# Substitutions in a nanobody designed against a bacterial GIY-YIG domain-containing protein

The target, a bacterial GIY-YIG domain-containing protein or one domain of it: MYYVYLLENQDDRSWYIGYSANLKQRVERHQKGDGARTTSRKQNWELIYYEAYKDEQDAKGRERFLKSGSGRKYLKKQLAHHLSSESLTL

The starting binder, a nanobody (VHH): QVQLVESGGGMVQPGGSLRLSCAASGFTSINDHDSWVRRAPGKGPEWVSTISGSGKYTYYADSVKGRFTISRDNAKNTLYLQMNSLKPEDTALYYCARDAIWSDDGPEYAHWGQGTQVTVSS

Numbering runs sequentially along each chain, without an antibody scheme. Every structure and effect described here comes from computational prediction rather than measurement.

## The site

The target offers a strand containing Trp15, Tyr16 and Ile17, an acidic loop with Asp11 and Asp12, and helical positions bearing the positive charges of Lys67, Arg72 and Lys76.

The binder's CDR3 meets the strand through Ile101 and Trp102, while its Asp99 and Asp105 pair with the two lysines. His33 of CDR1 and Tyr57 and Tyr59 of CDR2 meet the acidic loop. Below, residues belong to the binder unless marked as the target's. Each step modifies the current lead, initially the starting design.

## Step 1: N31D + I101W

Given N31D + I101W, the variant is expected to fall far short of the current lead in binding the target. Asn31 in CDR1 only grazes the surface, whereas Ile101 nestles against target Trp15, Ile17 and Arg72. The variant cannot be placed reliably. Tryptophan may be too bulky for that niche, but neither substitution can be blamed alone. Both are dropped.

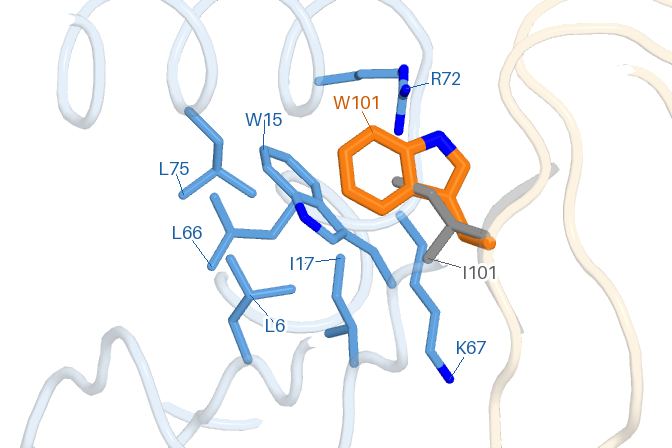
I101W among target Trp15, Ile17 and Arg72, with the old side chain gray, the new one orange and target residues blue. These views use one predicted model apiece and draw its polar contacts as dashes; the description keeps to bonds found in a majority of the models.

## Step 2: A110F

Relative to the current lead, A110F makes the nanobody a poorer predicted binder. Ala110 in CDR3 rests its methyl group against target Arg72. A phenyl ring may not fit there, although the variant yields no dependable bound structure to confirm this. Alanine stays.

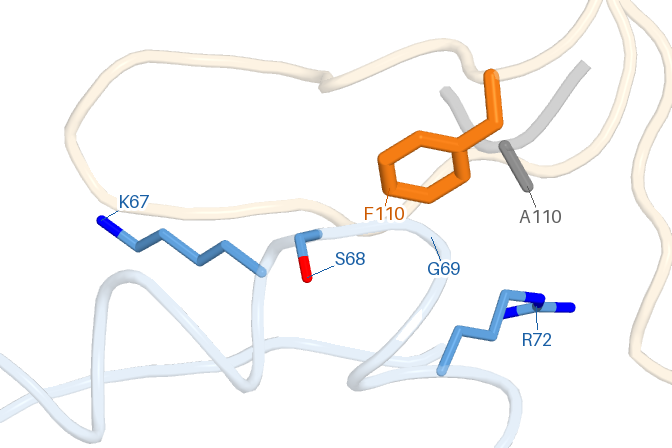
A110F with target Lys67, Gly69 and Arg72.

## Step 3: E108Y

Variant E108Y behaves in prediction as an improved binder. Glu108 in CDR3 lies against target Lys67 and makes a backbone hydrogen bond to target Arg72. Tyrosine keeps only the lysine contact, but its ring plausibly covers that side chain's hydrocarbon stem better.

Elsewhere, Asp32 gains a salt bridge to target Lys76, while Tyr57 and Ser103 gain hydrogen bonds to the backbone of target Asp11 and Ile17, respectively. This variant becomes the current lead.

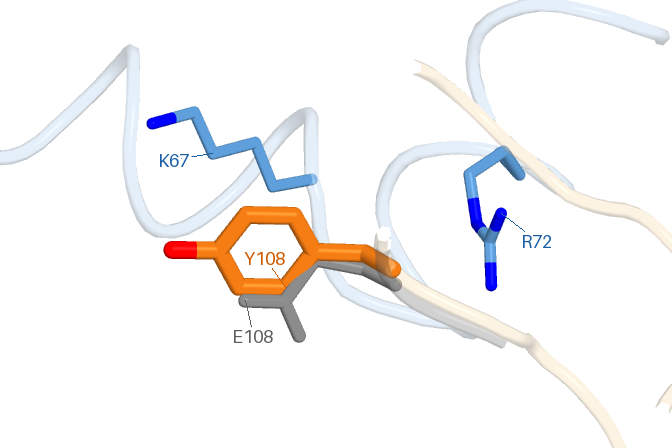
E108Y with target Lys67 and Arg72.

## Step 4: N31F

Should N31F be adopted, the target is expected to be held about equally tightly. Asn31 skims several target residues, including Arg13 and Trp15, while phenylalanine settles against target Ser87 and Leu90. Extra contact near the target's C-terminus apparently brings little net benefit, and Asn31 remains.

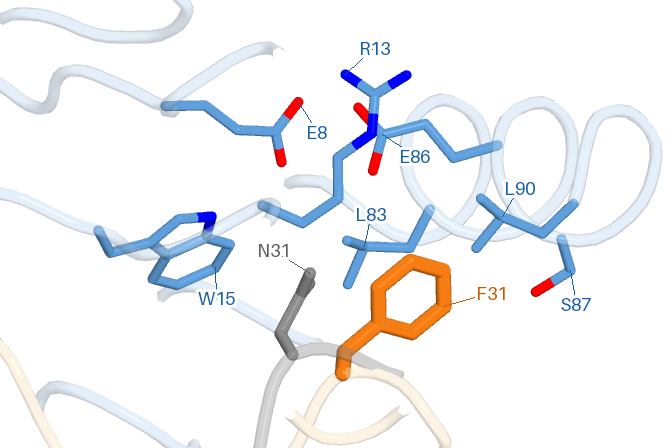
N31F with target Arg13, Trp15, Ser87 and Leu90.

## Step 5: S54D

What S54D produces is tighter predicted binding. Neither serine nor aspartate at this CDR2 position touches the target consistently, and Ile30 loses its contact with target Leu90, so the contacts do not explain the gain. S54D joins E108Y in the current lead.

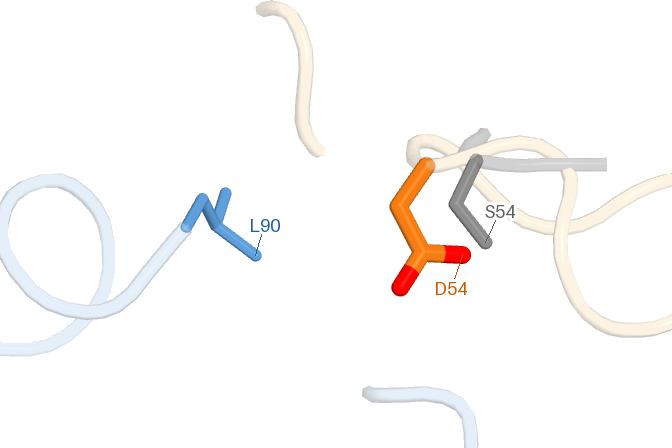
S54D with target Leu90.

## Step 6: D99P

Under D99P, the computed affinity moves sharply downward. Asp99 in CDR3 forms salt bridges with target Arg72 and Lys76. Proline still leans on the arginine but has no charge to pair with either residue, and its ring may also constrain the loop. Asp99 is retained.

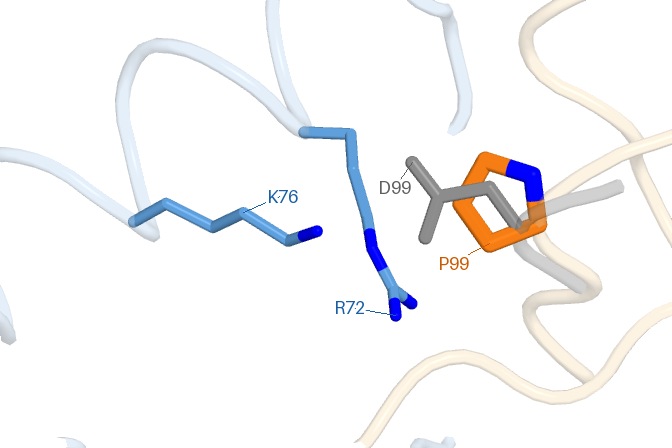
D99P with target Arg72 and Lys76.

## Step 7: D99L

Given D99L, the variant is expected to bind far less well than the current lead. Both salt bridges disappear, and leucine only brushes target Arg72. That arginine loses contact with Ile101 and instead hydrogen-bonds with Asn31 and Ala100.

Leucine lacks proline's backbone restriction, so the missing negative charge is the likeliest common cause of the two losses. The lead is unchanged.

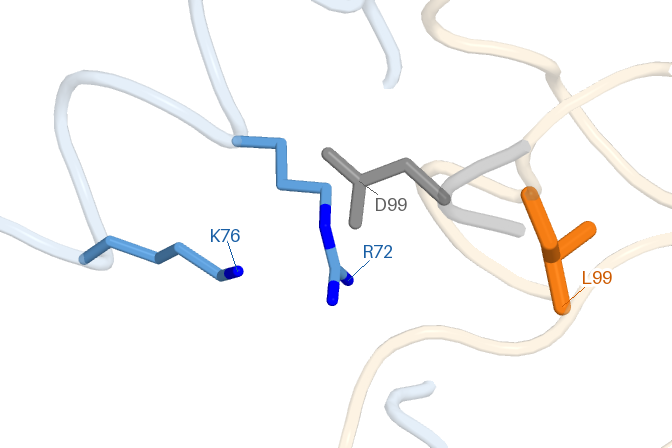
D99L with target Arg72 and Lys76.

## Step 8: S52D

Relative to the current lead, S52D makes the nanobody a much poorer predicted binder. Ser52 in CDR2 scarcely reaches target Asp12, whereas aspartate presses against it, probably causing repulsion between the carboxylates. New CDR1 contacts from Ser29, Ile30 and Asn31 do not compensate, and serine stays.

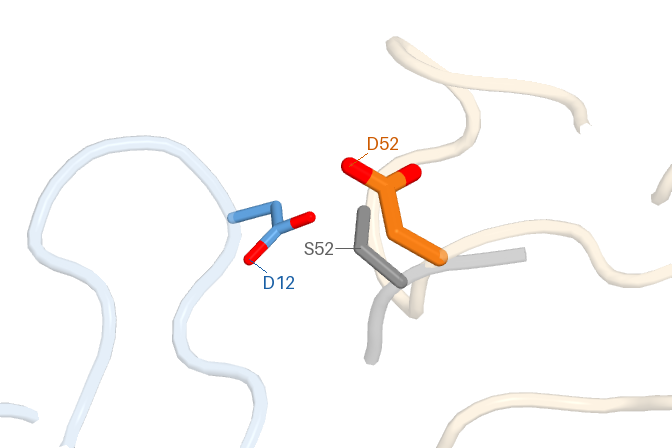
S52D with target Asp12.

## Step 9: S103L

Variant S103L is modelled as a severely compromised binder. Ser103 in CDR3 uses its hydroxyl to hydrogen-bond with target Lys67 and the backbone of target Ile17. Leucine loses both bonds, though it still touches the lysine and keeps a backbone hydrogen bond to target Thr38.

The salt bridge from Asp105 to target Lys67 also disappears, suggesting that a bulky nonpolar group disrupts a connected polar network. The substitution is discarded.

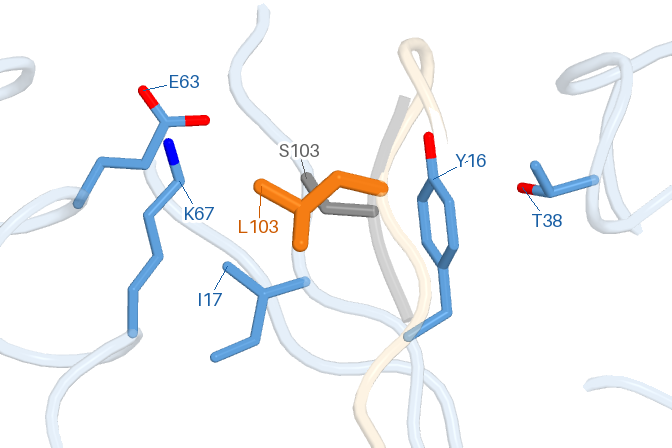
S103L with target Ile17, Thr38 and Lys67.

## Step 10: H33E

Should H33E be adopted, the target is predicted to be held more weakly. His33 in CDR1 sits against target Asp12 and Ser14 and hydrogen-bonds to the aspartate's backbone. Glutamate gains a salt bridge to target Lys42, but loses that hydrogen bond and brings negative charge close to target Asp12. Those costs appear to outweigh the new bridge, and His33 remains.

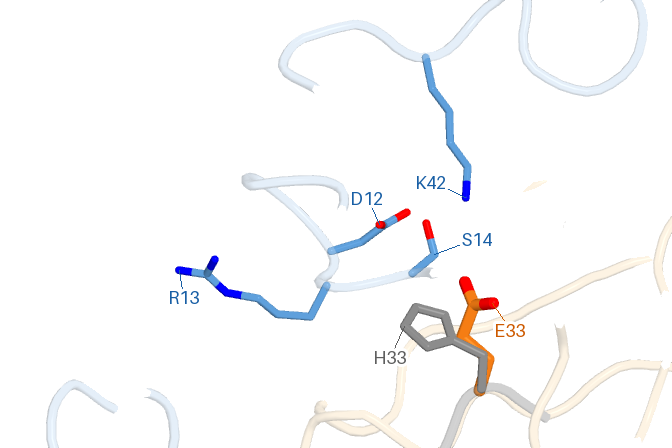
H33E with target Asp12, Ser14 and Lys42.

## Step 11: Y108F

What Y108F produces is essentially unaltered predicted binding. Phenylalanine lies against target Lys67 as tyrosine does, suggesting that the hydroxyl is dispensable. Ser103 loses its hydrogen bond to the backbone of target Ile17 at no evident cost. The lead keeps Tyr108.

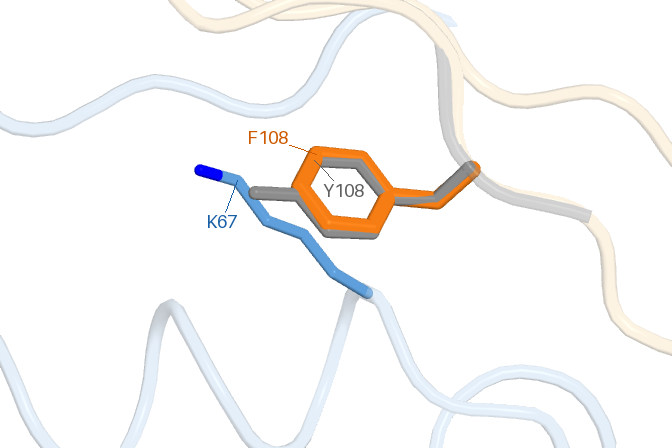
Y108F with target Lys67.

## Step 12: Y108L

Under Y108L, the modelled affinity moves downward. Leucine also contacts target Lys67, but Ser103 now loses its hydrogen bonds to both that lysine and target Ile17. A flat aromatic ring may position the lysine better than either leucine or the original glutamate. Tyr108 stays.

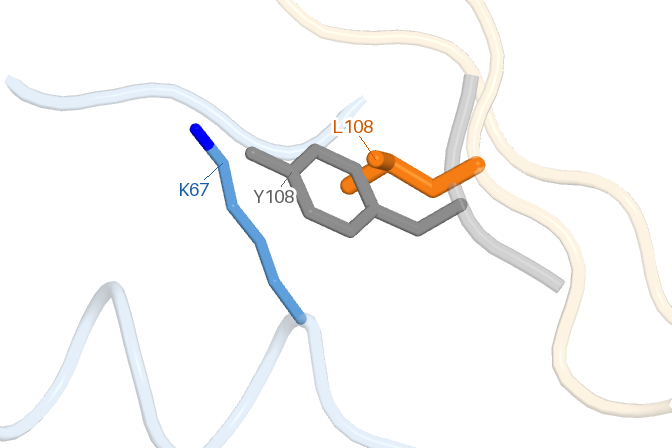
Y108L with target Lys67.

## Step 13: S29L + Y109F

Given S29L + Y109F, the variant is expected to surpass the current lead in binding the target. Position 29 in CDR1 makes no lasting contact before or after. In CDR3, Tyr109 has none either, and Phe109 only grazes target Arg72.

Ala110 gains contact with that arginine, while Ser103 packs less closely against target Lys67. A small loop adjustment is possible, but the contacts give no clear explanation, and neither substitution can take sole credit. Both enter the lead.

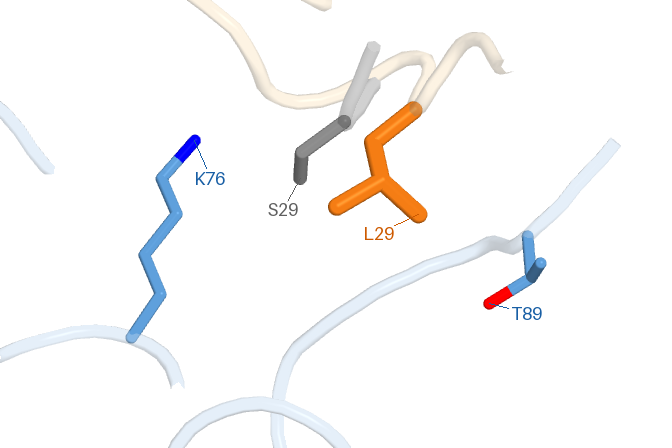
S29L with target Lys76 and Thr89.

## Step 14: I30S

Relative to the current lead, I30S makes the nanobody a poorer predicted binder. In this lead, Ile30 in CDR1 again rests against target Leu90. The smaller, polar serine gives up that hydrophobic contact and just reaches target Lys76. Asp99 also loses its salt bridge to target Arg72, so part of the cost may be indirect. Ile30 is kept.

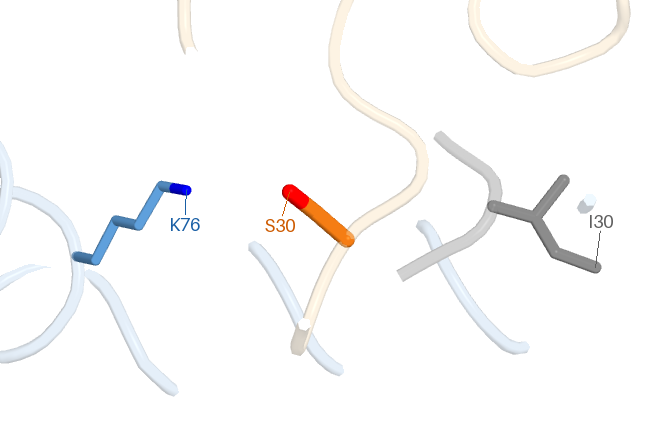
I30S with target Lys76, the old binder superimposed on the new pose.

## Step 15: I101Q

Variant I101Q behaves in prediction as a greatly weakened binder. Isoleucine fits against target Trp15, Ile17 and Arg72, while the glutamine variant has no trustworthy placement. A polar amide probably suits this largely nonpolar patch poorly. This single substitution supports a need for a moderately sized hydrophobic residue, which step 1 could only suggest. Ile101 stays.

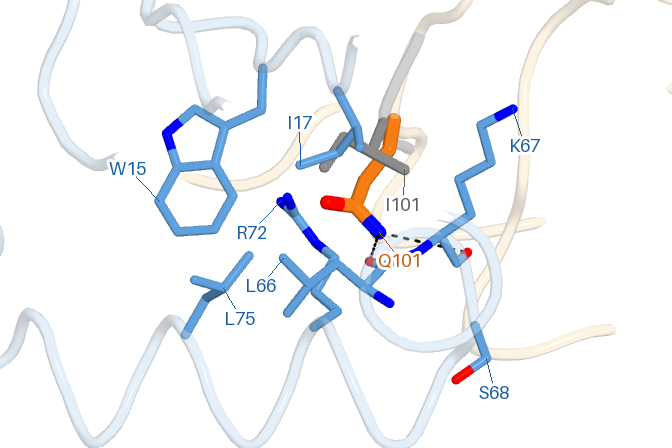
I101Q with target Trp15, Ile17 and Arg72.

## Step 16: Y59F

Should Y59F be adopted, the target is expected to be held more weakly. Tyr59 in CDR2 lies against target Lys42 and hydrogen-bonds to target Asp12. Phenylalanine preserves the packing but cannot make the bond. Unlike the hydroxyl of Tyr108, this one appears to contribute, and Tyr59 is retained.

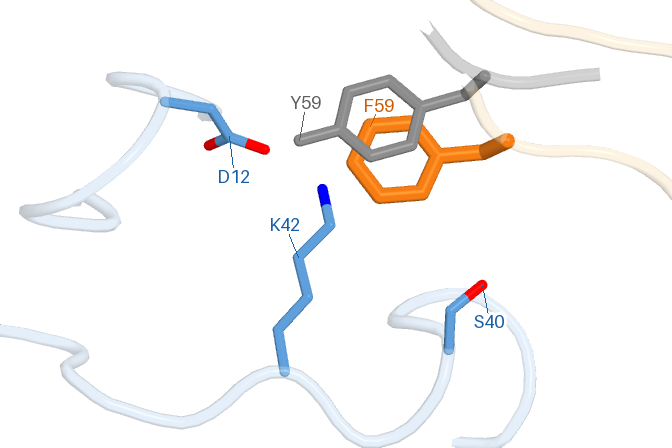
Y59F with target Asp12, Ser40 and Lys42.

## The final design: S29L + S54D + E108Y + Y109F

The best design overall is the lead from step 13. It is predicted to bind far better than the starting nanobody, although its interface is modelled with only moderate confidence.

Its sequence: QVQLVESGGGMVQPGGSLRLSCAASGFTLINDHDSWVRRAPGKGPEWVSTISGDGKYTYYADSVKGRFTISRDNAKNTLYLQMNSLKPEDTALYYCARDAIWSDDGPYFAHWGQGTQVTVSS

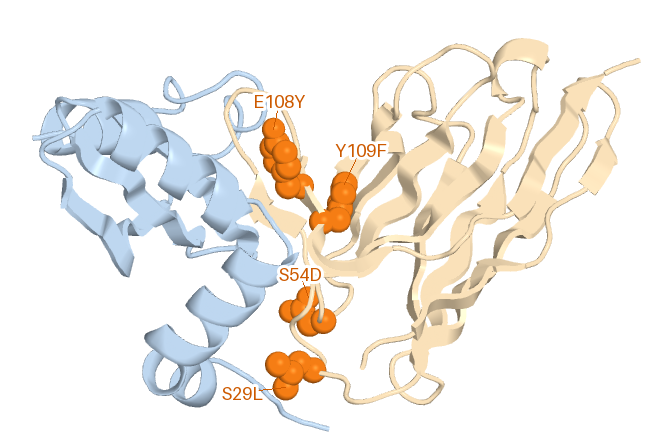
The final complex, with the target pale blue, the binder pale orange and side chains that differ from the start as orange spheres.

## What this target wants from a binder

Along the target's strand, the predictions favor a moderately sized hydrophobic residue at binder position 101 and a small hydrogen-bonding one at 103. Between them, Trp102 pairs its backbone with target Trp15 and Ile17, though no substitution tests it.

At the target's basic helical surface, they favor aspartate at 99 for target Arg72 and Lys76, an aromatic ring at 108 for target Lys67, and a small residue at 110. Asp32 and Asp105 add further, untested salt bridges. Around target Asp12, the preferred partners are the hydrogen-bond donors His33 and Tyr59, while hydrophobic Ile30 suits target Leu90. Asp54 and the Leu29 and Phe109 pair are favored without a clear structural reason.

The predictions argue against acidic residues at 33 or 52, removing the charge at 99 or the hydroxyl at 59, polar replacements at 30 or 101, and bulky nonpolar groups at 103 or 110.